Student: The target is a DUF4180 domain-containing protein from Kiritimatiellales.

Target sequence: MGYQLEFENCGSYLYARLSGKDSFAASLSYWNKIADQIKQTKHDRLLVHENLIGELTEAEMYDLVVDLQDSGLIDVRIAFFDENPADESLNNLGQLVANHRGGDICIFKSLSTARRWIEQVHE

Starting minibinder: MSDNPTLDDAVEILKKDREEILKFLKKNGISLYEYFLKDGDVIVLYAKNGDVAVIVYPGNDRKKNKSFRISTEELIKKLKE

Co-folded model of the target and the binder:
Amino acid sequence: MGYQLEFENCGSYLYARLSGKDSFAASLSYWNKIADQIKQTKHDRLLVHENLIGELTEAEMYDLVVDLQDSGLIDVRIAFFDENPADESLNNLGQLVANHRGGDICIFKSLSTARRWIEQVHE
Amino acid sequence: MSDNPTLDDAVEILKKDREEILKFLKKNGISLYEYFLKDGDVIVLYAKNGDVAVIVYPGNDRKKNKSFRISTEELIKKLKE
């Protein structure tokens, strides 16, 4: 698949870091691995940190989120940080589709703000 | 919807709920609207900075989607005609 996925158990949340190459097939693959890891560690909070090369189309992003709707991630609060600012429009689309379907995803412009947010206790 | 939908085909469908679509299009910023039809068809509107991506999924077959791009102003005009 051309990507590397690393996990760190940060206590109250799971940290997932992605590097390498992205594509629709890669995205579907690593998001499913993240979902499996969440199930194994029983976290309800996730910080995803992306540093990937490659871009999905808008249709692919929509399809990706729809394909993942039954993965169990809908019940997980997700902080999302992508090192590539050119991905902003596609990431906003993904967030909107997911949240329309009951997800809880927030996108951040820095790792530090994402970490601060996912560490907070929310009601 | 037809096997090979055009933007005008999508607009004619969206006109069935014109008021709701126009309300959506008047929002500022980045926004999403999913228009679900019977039989699993969906028209996705992704509005950003005066432009709208219109993504049509005929028969809910995501592999056969067709994407169009139109300004927000022109889409509003088409919906009103």

All structures and binding effects discussed here are computed rather than measured.

The first design carries D61H. What does that mutation do?

Tutor: Asp61 sits in a binder loop and has no lasting contact with the target. The design ranks far below the starting sequence, which remains the baseline. With histidine there, the binder cannot be placed on the target with confidence. The contacts do not explain this, though the aspartate may help shape its loop.

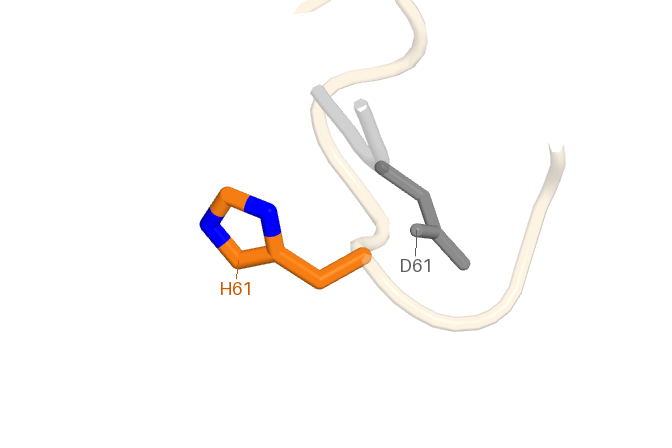
D61H is overlaid on the earlier pose, with the old side chain gray and the new one orange; target residues, blue in close-ups, are too distant to appear. Throughout, dashed lines are the polar contacts of just the one model drawn; some don't hold up in repeat predictions, and the text doesn't count them.

Student: What about V44A, in the binder's second strand?

Tutor: Val44 rests against the target's Tyr62. This design outperforms the baseline in silico and takes its place. Ala44 still touches Tyr62, while binder Ile55 gains contact with target Tyr62 and Leu93, and binder Ala53 with target Glu58. Binder Ile30 loses target Asn92, and binder Tyr57 loses its hydrogen bond to the backbone of target Ala59. The smaller side chain plausibly lets the neighbouring strand settle closer to the target's helices.

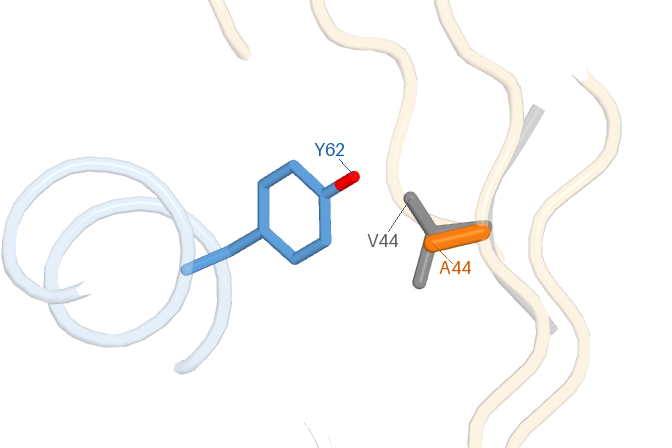
V44A is shown beside the target's Tyr62.

Student: With Ala44 carried forward, how do L32Y and A53T fare together?

Tutor: Leu32, in the binder's first strand, lies against target Leu96 and Val97, and Ala53, in its third, meets target Glu58. The pair ranks far lower, and no reliable binding arrangement emerges. Both mutations add bulk at the interface, so crowding is a reasonable guess, but either could be responsible.

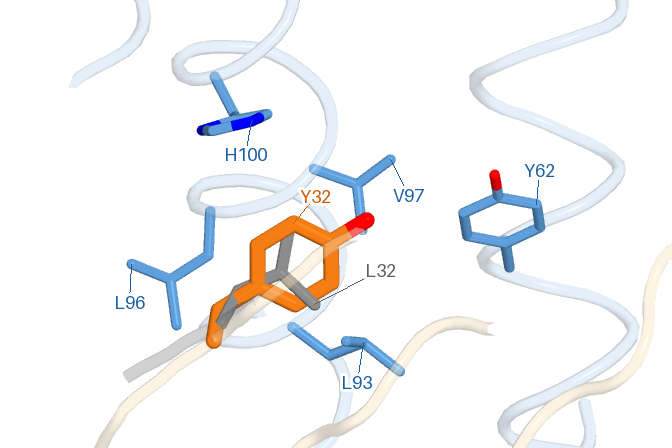
L32Y appears with target Tyr62, Leu93, Leu96, Val97 and His100.

Student: And L32V with F36Y?

Tutor: Binder Leu32 has the same two partners, and Phe36, on the same strand, only grazes target Arg101. These mutations are expected to hurt badly, and the binder's position becomes uncertain. Valine is hydrophobic but shorter than leucine, so it may fall short of the target's nonpolar patch. An effect of the new hydroxyl at position 36 cannot be excluded.

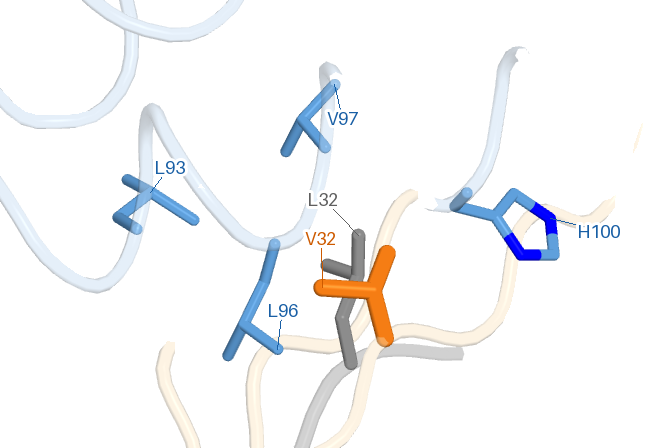
L32V is drawn with target Leu93, Leu96, Val97 and His100.

Student: What happens with L32W plus S67L?

Tutor: Alongside Leu32 and its hydrophobic contacts, this changes binder Ser67, a fourth-strand residue that brushes target Glu58 and Ala59. The design underperforms by a wide margin in silico, with no dependable complex to inspect. Tryptophan may be too large, or leucine may sit poorly beside the target's glutamate; the two effects cannot be separated.

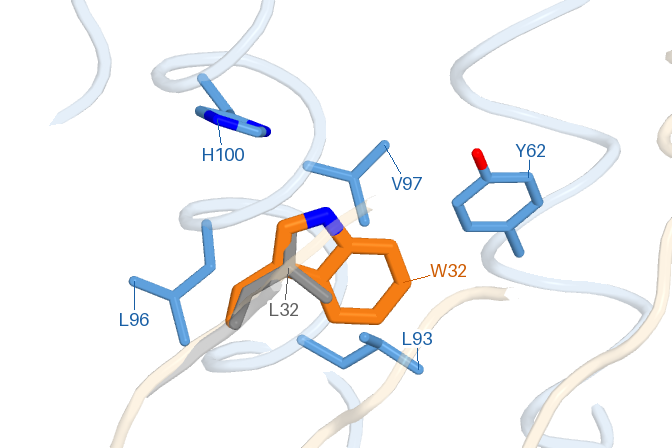
L32W is overlaid on the earlier pose among target Tyr62, Leu93, Leu96, Val97 and His100.

Student: How does I55L do?

Tutor: Ile55, in the binder's third strand, touches target Glu58, Tyr62 and Leu93. Leucine ranks much lower. It keeps only Tyr62, and the packing of binder Lys48 against target Ser89 and of binder Ala53 against target Glu58 also disappears. Since the two side chains are the same size, shape is the likely cause. Isoleucine branches next to the backbone, which suits a strand and may spread its carbons better across this surface.

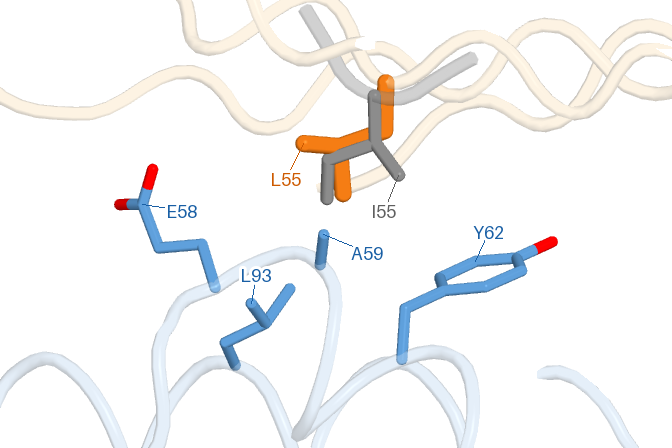
I55L is shown with target Glu58, Ala59, Tyr62 and Leu93.

Student: What does A53P do on that same strand?

Tutor: Binder Ala53 sits against target Glu58. Proline there is expected to hurt severely, and the prediction settles on no convincing placement. Proline lacks the backbone amide hydrogen used in strand pairing and restricts backbone angles, so it may distort the sheet that presents the binding residues.

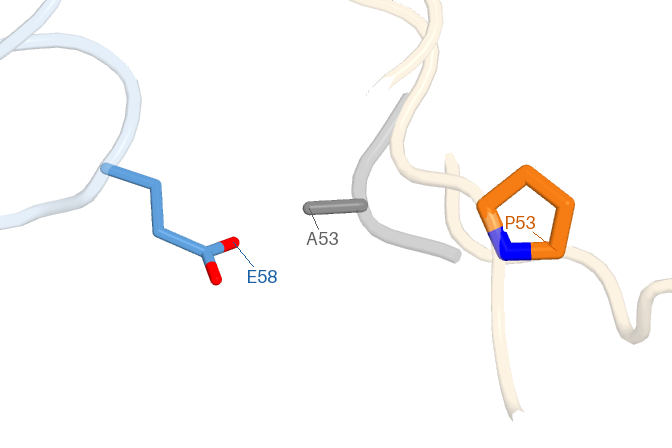
A53P appears next to the target's Glu58.

Student: What about L32Q on its own?

Tutor: The binder's leucine covers target Leu96 and Val97. With glutamine, the design falls far down the ranking and has no trustworthy bound arrangement. Here the loss belongs to position 32 alone. A polar amide is probably a poor partner for those nonpolar side chains, which cannot replace the hydrogen bonds it makes with water.

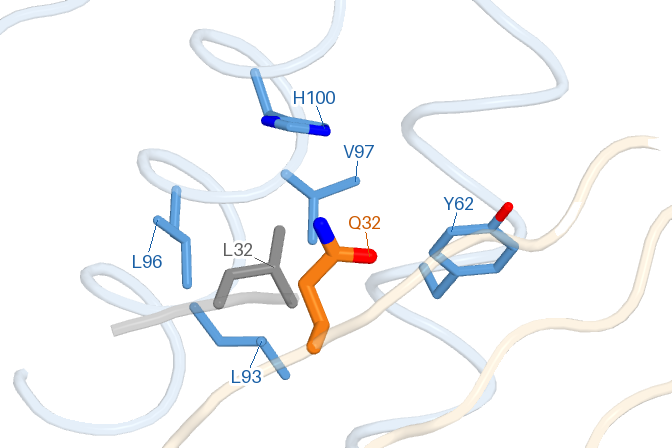
L32Q is drawn among target Tyr62, Leu93, Leu96, Val97 and His100.

Student: And I55A?

Tutor: Binder Ile55 spans target Glu58, Tyr62 and Leu93. Alanine greatly underperforms it in silico, leaving the docking unresolved. A methyl group presumably cannot fill that space. Taken with I55L, this suggests that the position needs both the volume and the shape of isoleucine.

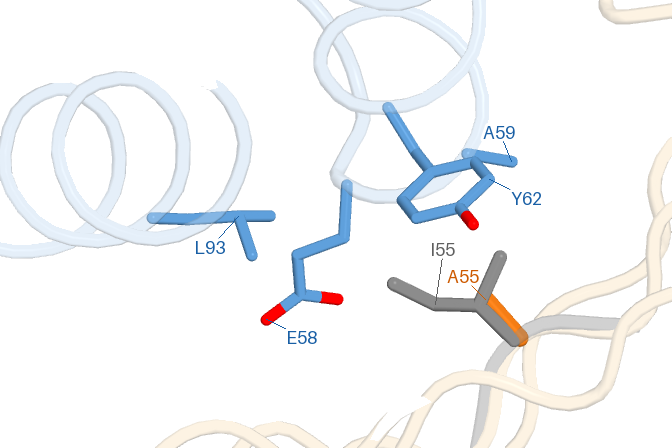
I55A is overlaid on the earlier pose with target Glu58, Ala59, Tyr62 and Leu93.

Student: How do Y46F and K48E fare, both in the binder's second strand?

Tutor: Tyr46 hydrogen-bonds to the backbone of target Ser89 and leans on target Leu93 and Leu96. Lys48 touches that serine and forms a salt bridge with target Glu58. The design ranks higher and becomes the baseline.

Phe46 gives up the hydrogen bond but lies against target Ser89, Asn92, Leu93 and Leu96. Glu48 loses the salt bridge, stays against Ser89 and hydrogen-bonds to it. The ring may fit better without its hydroxyl while glutamate supplies a polar partner for the serine, but neither mutation can be credited alone.

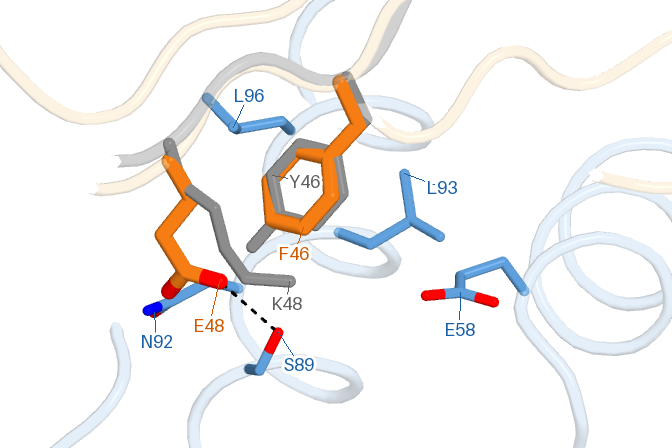
Y46F and K48E are shown with target Glu58, Ser89, Asn92, Leu93 and Leu96.

Student: So the baseline now carries V44A, Y46F and K48E. What does adding S2P and D51I do?

Tutor: Neither binder Ser2, in the opening loop, nor Asp51, in the third strand, keeps any contact with the target. The ranking is essentially unchanged, so the baseline stays. The new residues do not engage the target either, which may be why they are tolerated. Binder Val42 picks up a contact with target Tyr62, without evident benefit.

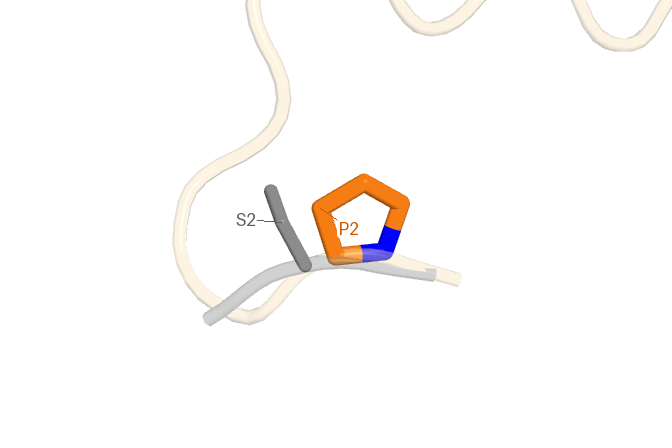
S2P is shown with no target residue near enough to draw.

Student: And S2P paired with D8E?

Tutor: Asp8 is in the binder's first helix and, like Ser2, is out of regular contact with the target. This design comes out about level with the baseline and is not kept. Pro2 and Glu8 stay off the interface, and binder Val42 again meets target Tyr62. Exchanging one acidic residue for another there probably disturbs little.

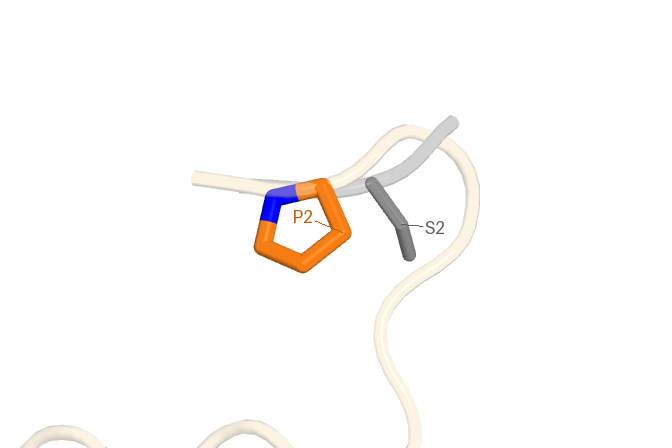
The S2P site of this design has no target residue in drawing range.

Student: What about D3E with G59E?

Tutor: Asp3 and Gly59 both lie in binder loops, with no persistent target partner. The design ranks lower. Neither glutamate gains a partner, so the contacts offer no explanation. Glycine can adopt backbone angles that other residues find costly, and its loop may need that freedom, though D3E could also contribute.

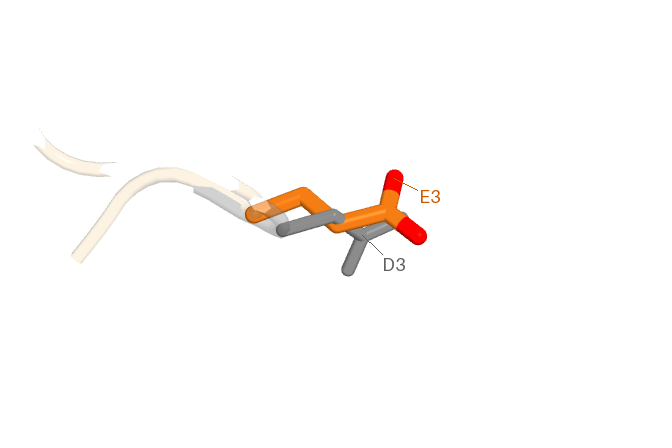
D3E appears without any nearby target residue.

Student: How does G59E do alongside I13A?

Tutor: Ile13 belongs to the binder's first helix and, like Gly59, has no stable contact with the target. This pair underperforms heavily in silico. Again the new residues stay off the interface, so contacts do not account for it. Trimming Ile13 might weaken the binder's own core. G59E is suspect because both designs containing it rank lower, but it is not isolated in either.

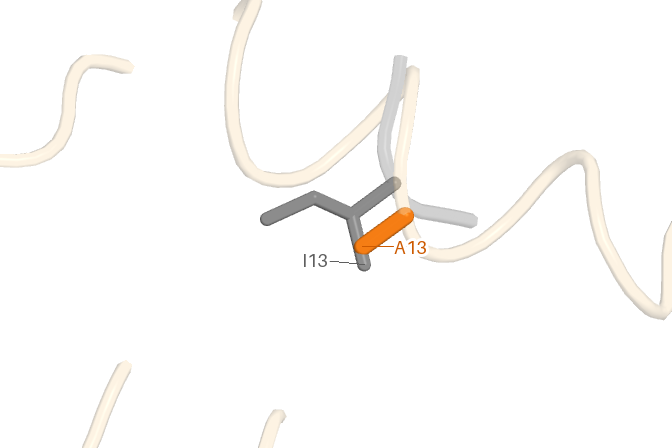
I13A is drawn with no target residue close by.

Student: What does S2P do by itself?

Tutor: Binder Ser2 has no regular partner on the target, and the mutation is expected to make little difference, so the baseline keeps serine. Pro2 finds no partner either. The chain's end probably accommodates proline more easily than the strand around position 53 does.

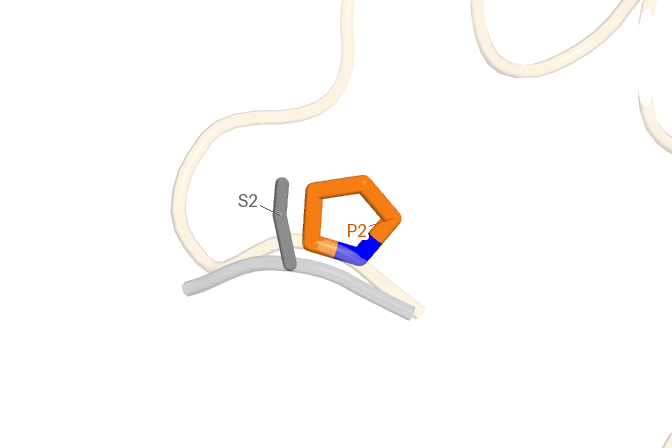
S2P alone is shown, with the target too distant to draw.

Student: What about E34W, in the binder's first strand?

Tutor: Glu34 lies against target Tyr62 and His100, hydrogen-bonds to both, and forms a salt bridge with target Arg101. Tryptophan ranks far lower, and the complex is no longer predicted with confidence. It removes the negative charge and the hydrogen-bond acceptors while adding a large ring, so lost polar pairing and crowding are both plausible causes.

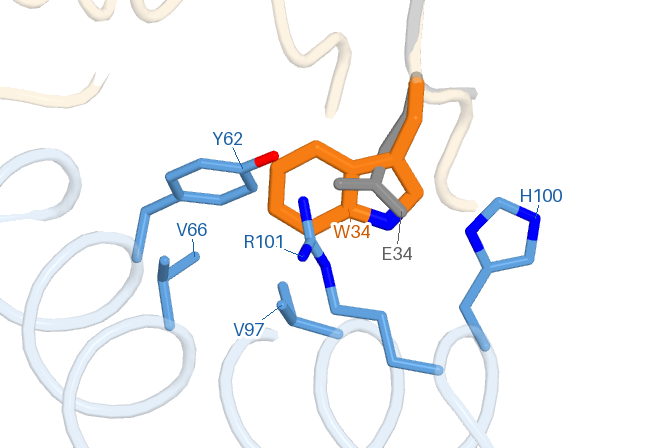
E34W is overlaid on the earlier pose with target Tyr62, Val66, Val97, His100 and Arg101.

Student: And L32I together with S67Y?

Tutor: In this baseline, binder Leu32 touches target Leu96, Val97 and His100, and binder Ser67 hydrogen-bonds to target Glu58. The combination is expected to hurt greatly, and it yields no reliable placement. Isoleucine's branching may fit poorly where leucine sits, or tyrosine may be too bulky to stand in for serine. Either or both could be at fault.

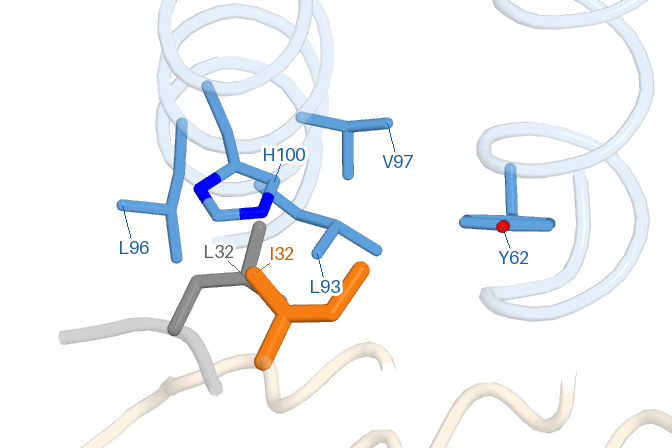
L32I appears with target Tyr62, Leu93, Leu96, Val97 and His100.

Student: Which design comes out best overall?

Tutor: The one carrying V44A, Y46F and K48E. It ranks far above the starting design, and its interface is predicted with confidence.

Final sequence: MSDNPTLDDAVEILKKDREEILKFLKKNGISLYEYFLKDGDVIALFAENGDVAVIVYPGNDRKKNKSFRISTEELIKKLKE

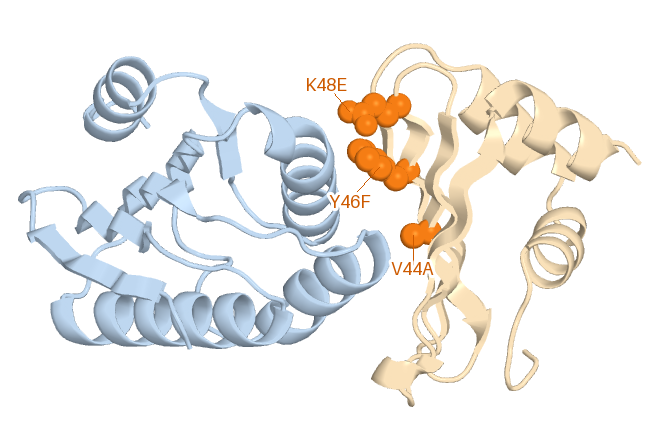
The whole final complex has the target in pale blue and the binder in pale orange, with side chains that differ from the start as orange spheres.

Student: What does this target want from a binder?

Tutor: The predictions favor a sheet that lays closely fitted hydrophobic side chains against the target's helices. Binder Leu32 covers target Leu96, Val97 and His100, binder Phe46 lies along target Ser89, Asn92, Leu93 and Leu96, and binder Ile55 reaches target Glu58, Tyr62 and Leu93. Small residues appear to complete the fit: alanine is preferred to valine at binder position 44, facing target Tyr62, and binder Ala53 sits against target Glu58.

Around that centre, the favored design matches the target's polar groups. Binder Glu34 pairs with target Tyr62, His100 and Arg101, and binder Glu48, favored together with Phe46, hydrogen-bonds to target Ser89. The target's Glu58 is met by binder Ser67 and Arg69, its Asp63 by binder Tyr57 and Arg62, and its Asp67 by that same Arg62. Those pairings, like binder Ile30 against target Asn92, are modelled contacts whose importance no single mutation tests.

The predictions argue against glutamine at binder position 32, leucine or alanine at 55, proline at 53 and tryptophan at 34. Every design replacing Leu32 ranks far lower, although most carry a second mutation. Positions outside the interface also need care: the changes at Ser2, Asp8 and Asp51 of the binder look neutral, but D61H and both combinations containing G59E are expected to hurt.